# A helical minibinder against a carboxypeptidase regulatory-like domain

Our target was a carboxypeptidase regulatory-like domain-containing protein from Planctomycetaceae, possibly just one domain of it. The site was a face of beta strands bordered by loops, with hydrophobic and charged side chains close together.

The target sequence: MNSFIRPRLAGAVLLALFISAGCGGKSEDLPETVAVSGVVTYKGNPVPEATIMLYPVQGRKPASGRSDAEGKFTLTTFNKDDGALPGEHQVTVNAFQSTPEGVSMKSSIPTKYSNPSSSPLKVTVSETEPELKLELTD

The starting binder, 74 residues long: SEREARILIDFIFESHKAIANAENEKEAKERIDRLAKETRQRLKDPRSKKRLDKFHQLGLENARLYFEIRRKNQ

Modelled complex:
Amino acid sequence: MNSFIRPRLAGAVLLALFISAGCGGKSEDLPETVAVSGVVTYKGNPVPEATIMLYPVQGRKPASGRSDAEGKFTLTTFNKDDGALPGEHQVTVNAFQSTPEGVSMKSSIPTKYSNPSSSPLKVTVSETEPELKLELTD
Amino acid sequence: SEREARILIDFIFESHKAIANAENEKEAKERIDRLAKETRQRLKDPRSKKRLDKFHQLGLENARLYFEIRRKNQ
Repeated sequence: MNSFIRPRLAGAVLLALFISAGCGGKSEDLPETVAVSGVVTYKGNPVPEATIMLYPVQGRKPASGRSDAEGKFTLTTFNKDDGALPGEHQVTVNAFQSTPEGVSMKSSIPTKYSNPSSSPLKVTVSETEPELKLELTD
Repeated sequence: SEREARILIDFIFESHKAIANAENEKEAKERIDRLAKETRQRLKDPRSKKRLDKFHQLGLENARLYFEIRRKNQ
């Protein structure tokens, strides 16, 4: 059964189209997100295995992502890879050094990026900027 | 070991997700505490357990900081 965009007609069956447009209870109860991907680098080098968080200035649901070996990440808020809420976000990045003994508590990047109160990173999520470049500096 | 390093990296990421999915600081901390307890059971090396304990405390502090900022932003 195909769903319809409702702007065309008024009639006895219009109730079903309008109800389906407004009838929630499925995934449509979630705020709209904007698909976002990006890359994180430090001194020109990719930062692998980083935890990236976007904390919206307006709204209540952060987005999260984890960078790969090339520093690339996608973001998830409600459903895998759905991105982030639109608007301004405070960004944190956490990454720890690998050692022969495993992972250490020593950060592989400046620790100022590790929490929202100290991180200088701010981004604006919009459909016109689908990729974020997080270029970390000392 | 590589296995236990992966377990610790997974804990770090999941603790941030726990904060993101919590309604308040108390819930975030409870989720992080449960995650730490479950993770600890999967570690055998005492050094990995000590590192987990440090990442656990870092996670609790991150939860506190996040909800402090959120309160200010009503």

Everything said here about structures and binding was computed, not measured.

At the start, the binder's helix 1 lay across the target's strands, near T51, M53 and R66, while helix 3 ran from target M105 toward Y55 and P116. Each variant was compared with the best design up to that point, which we'll call the reference.

## The rim and the basic side chains

We began with L65Y, which scored below the reference. On helix 3, the leucine had only grazed target N115, whereas the tyrosine rested against P116 and S117. Elsewhere, some contacts formed and others disappeared, including the packing of binder H16 against target N94 and of binder K54 against target M105. Making room for the ring may have unsettled the wider interface.

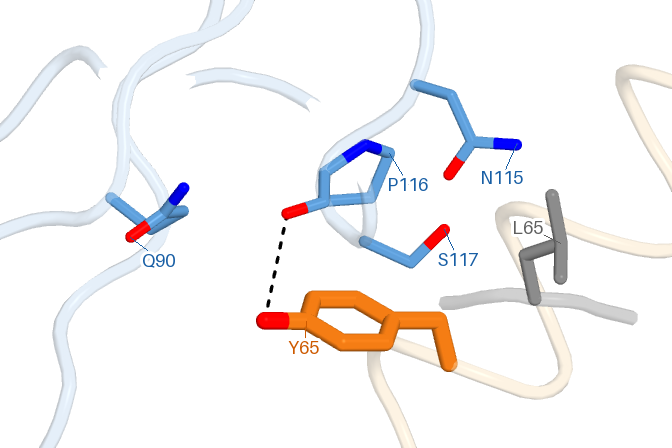
L65Y, with the old side chain in gray, the new one in orange, and target Q90, N115, P116 and S117 in blue. Dashes in these pictures mark polar contacts in a single prediction; the text goes by what most predictions agree on, which may be fewer bonds.

D10E came out behind in the prediction. The aspartate on helix 1 had formed a salt bridge with target R66; the glutamate found no lasting partner, and the binder shifted. The charge was identical, so the extra methylene probably spoiled the geometry of the pair.

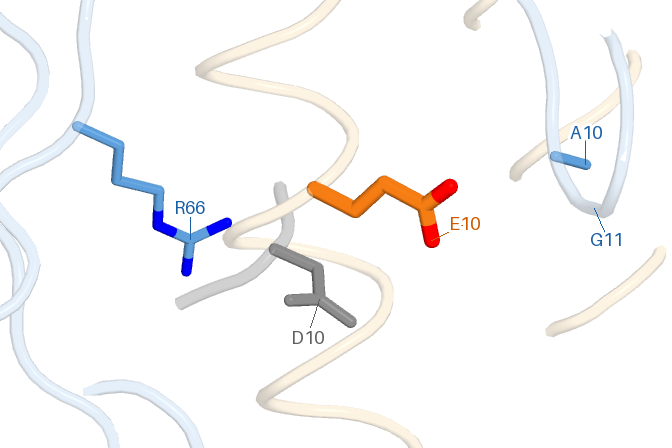
D10E beside target R66.

N21D was computed to be favorable and became the reference. Near the end of helix 1, the asparagine's hydrogen bond to target K61 became a salt bridge, although binder I69 lost its packing against target S117. Aspartate offered the lysine an opposite charge in almost the same shape, a plausible source of the gain.

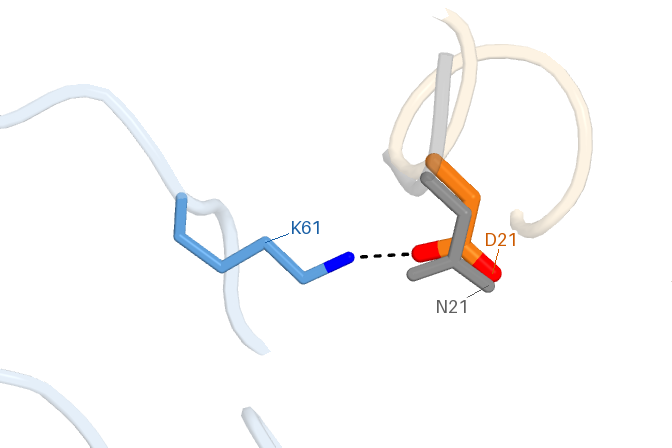
N21D with target K61.

## Helix 1 across the strands

F13L scored far below the reference. The phenylalanine had covered target T51, G65 and R66, and with leucine the binder could no longer be placed reliably. Glycine leaves a strand's backbone exposed, and a flat ring likely suited that surface better than a shorter, forked side chain.

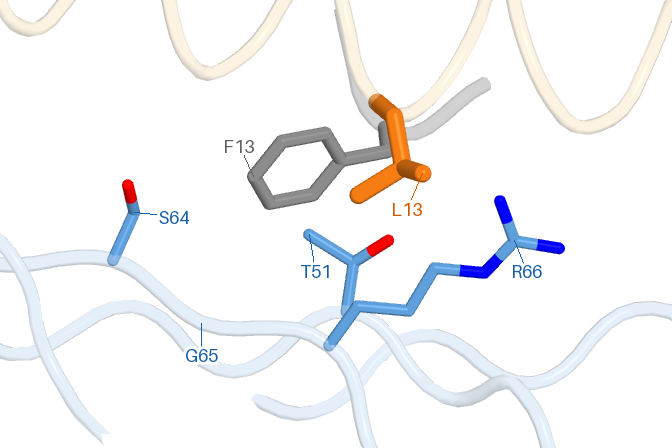
F13L over target T51, S64, G65 and R66.

One helical turn away, I9F came out far ahead in the prediction and was carried forward with N21D. Both side chains lay against target E49 and V103, and the hydrogen bond from binder H16 to target N94 actually dropped out. The contacts alone did not explain so large a gain.

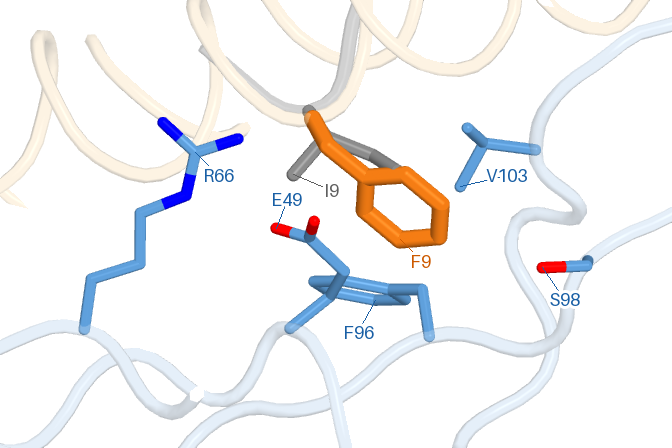
I9F among target E49, R66, F96, S98 and V103.

F13W was expected to hurt badly. Tryptophan reached the same target residues as phenylalanine: T51, S64, G65 and R66. The larger indole may have fitted them less comfortably, but no lost contact accounted for the drop.

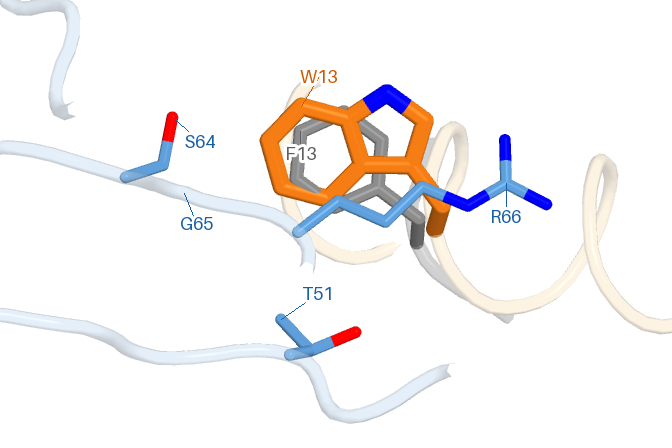
F13W against target T51, S64, G65 and R66.

## The binder's loops and acidic positions

S1D scored about level with the reference. The binder's first residue had skimmed target P100 and E101, and as aspartate it made a backbone-to-backbone hydrogen bond with P100. Such a bond needs no particular side chain, and at a chain end it was perhaps worth little. Serine stayed.

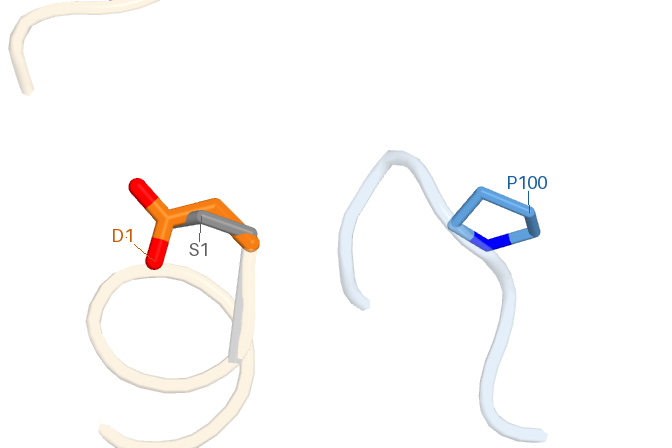
S1D next to target P100.

E23A was computed to be neutral and was not kept. This loop glutamate had paired with target R60 in the starting design, but it had no consistent partner in the current reference, and neither did alanine. A backbone hydrogen bond between binder A20 and target K61 vanished at no evident cost.

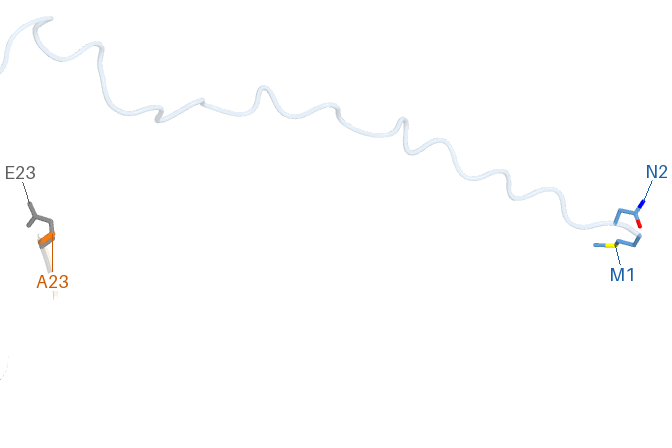
E23A, shown with target M1 and N2.

With D10M, the design fell far behind in the prediction. Methionine removed the charge that had paired with target R66, and no dependable binding arrangement emerged. Together with D10E, this suggested that the position needed both a negative charge and a short reach.

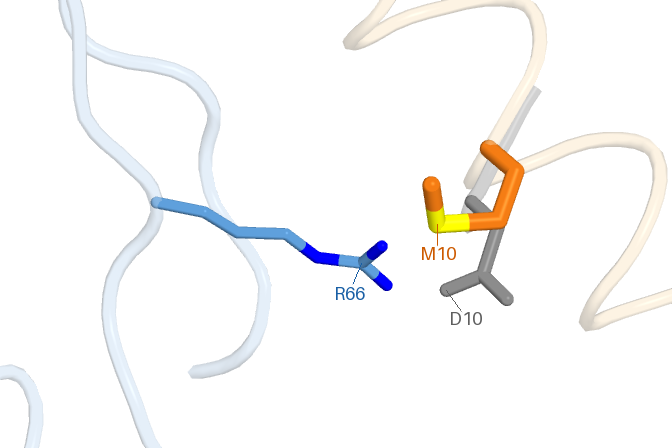
D10M near target R66.

## Helix 3 and the strand face

I69W was expected to help, and it joined the reference. The isoleucine had only brushed target N115 and S117, while tryptophan settled against Y55, Q90 and P116. Binder L65 also gained packing against target N115, and binder Q74 a hydrogen bond to the backbone of target G59. The broad indole apparently bridged a gap that isoleucine could not.

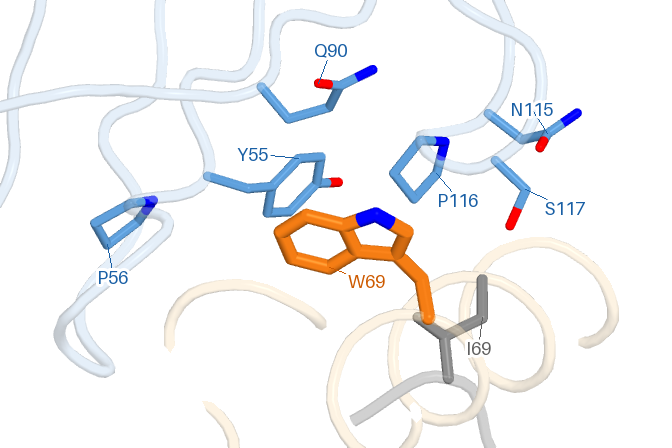
I69W among target Y55, P56, Q90, N115, P116 and S117.

Back on helix 1, F13E was computed to be strongly unfavorable. Glutamate still leaned on target R66 and even formed a salt bridge with it, but gave up the ring's contacts with T51, S64 and G65. An added charge pair seemed a poor exchange for covering that surface.

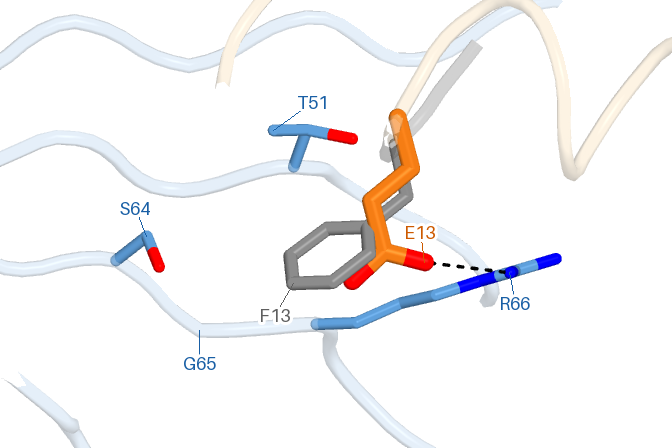
F13E facing target T51, S64, G65 and R66.

R51M came out roughly even, so arginine remained. On helix 3, it had lain against target M105 and hydrogen-bonded to the backbone of V103. Methionine kept only the packing, while binder Q74 picked up a hydrogen bond to the backbone of target V57. The arginine's charged tip therefore looked dispensable.

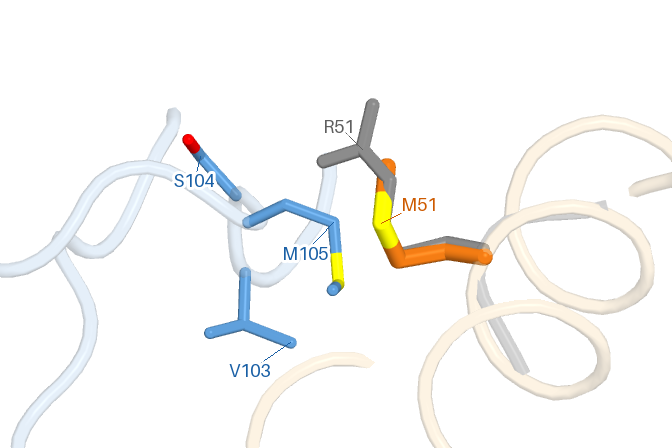
R51M alongside target V103, S104 and M105.

## Helix 1 and the surrounding loops

E23D made no appreciable difference to the prediction. The glutamate now just reached target K61, and the shorter aspartate held no regular contact; elsewhere, binder Y66 gained packing against target P62. As with alanine, the position appeared to contribute little, and the reference stood.

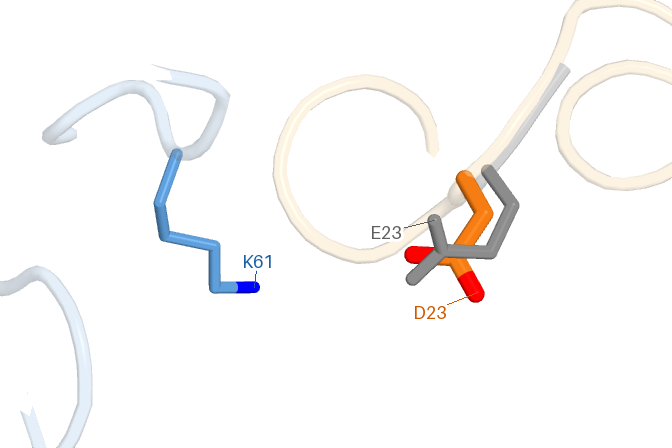
E23D with target K61.

F13T scored below the reference. Threonine touched target T51 and hydrogen-bonded to T51 and R66, but lost the ring's packing along S64, G65 and R66. Binder K17 came to rest on target S64, and binder F9 gained a backbone hydrogen bond with target R66. These additions may explain why the penalty was milder than for the other substitutions at position 13.

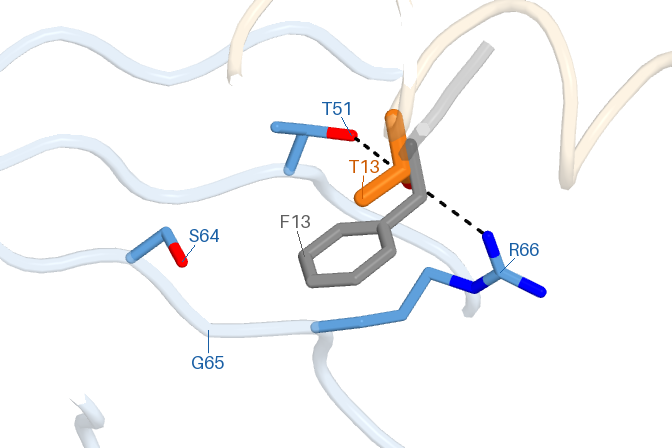
F13T above target T51, S64, G65 and R66.

F9N was computed to be about neutral. The ring's packing against target E49, S98 and V103 gave way to a backbone hydrogen bond with R66, while binder I12 came into contact with target V103. That neighbor may have compensated for the missing ring. Phenylalanine was retained.

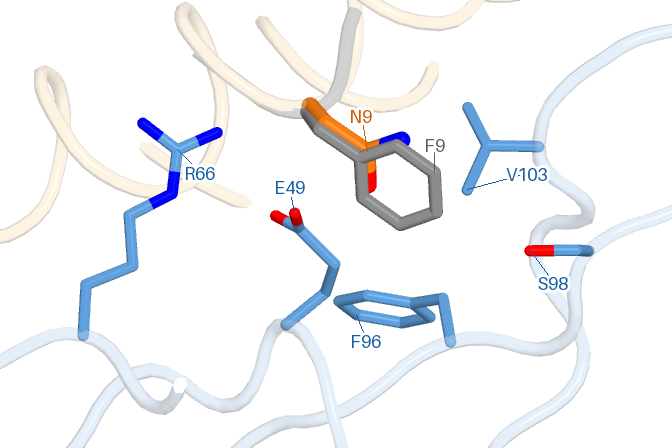
F9N with target E49, R66, F96, S98 and V103.

F9Y scored on a par with the reference, which was kept. Tyrosine preserved the packing against target E49 and V103 and added hydrogen bonds to the backbone of F96 and S98. A hydroxyl must give up water to make such bonds, which could have cancelled their benefit.

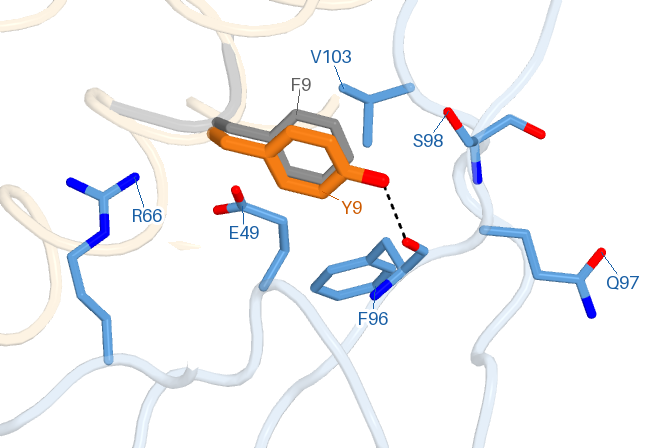
F9Y near target E49, F96, S98 and V103.

F9R was expected neither to help nor to hurt and was not adopted. Arginine lay against target E49 and V103, as phenylalanine had, and hydrogen-bonded to S98. With such different residues performing alike, the earlier gain from I9F may have owed more to removing the beta-branched isoleucine than to adding a ring, though that comparison was made before W69 was present.

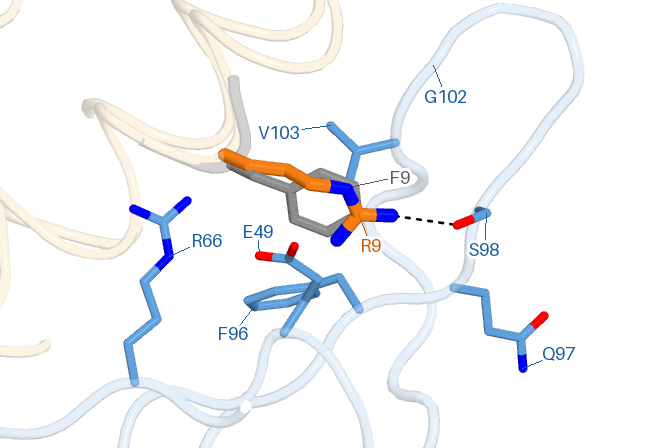
F9R amid target E49, S98, G102 and V103.

For A20S, the prediction was essentially unchanged, and alanine stayed. Both small side chains sat against target P62, and the serine's hydroxyl found no new partner on the target.

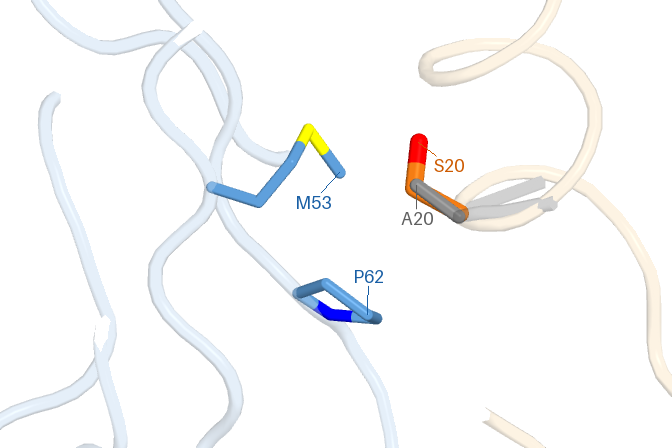
A20S beside target M53 and P62.

## The interface as a whole

The best design overall carried I9F/N21D/I69W. It scored far above the start, and its interface was predicted with confidence.

Its sequence: SEREARILFDFIFESHKAIADAENEKEAKERIDRLAKETRQRLKDPRSKKRLDKFHQLGLENARLYFEWRRKNQ

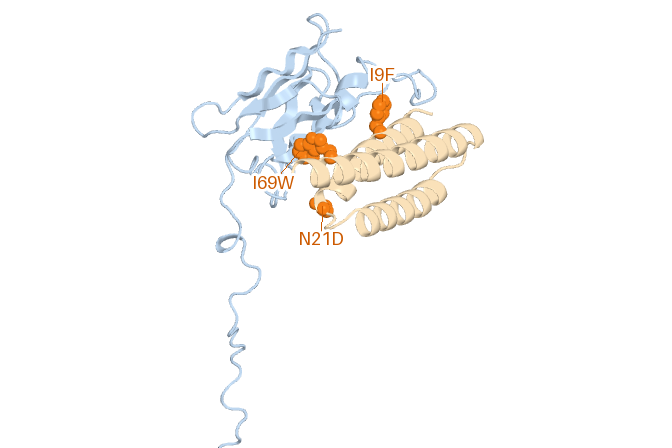
The whole final complex, with the target in pale blue, the binder in pale orange, and the I9F/N21D/I69W side chains as orange spheres.

So what did this target want? Above all, the predictions favored phenylalanine at binder position 13, spread over target T51 and S64 to R66, and aspartate at position 10, paired with target R66. They also favored tryptophan at 69, reaching target Y55, Q90 and P116, and aspartate at 21, although its salt bridge with target K61 did not persist in the final model. At position 9, phenylalanine scored well above isoleucine, but asparagine, tyrosine and arginine served about as well as phenylalanine.

Binder H16 on the strands, and L8, I12, F55 and L58 against the target's loop from F96 to M105, also supported the modelled interface, but were never varied. Positions 1, 20, 23 and 51 tolerated the substitutions tried.

The predictions argued against tyrosine at 65, against lengthening or neutralizing the acid at 10, and against trading the phenyl ring at 13 for something bulkier, smaller or charged, even when the replacement offered new polar contacts.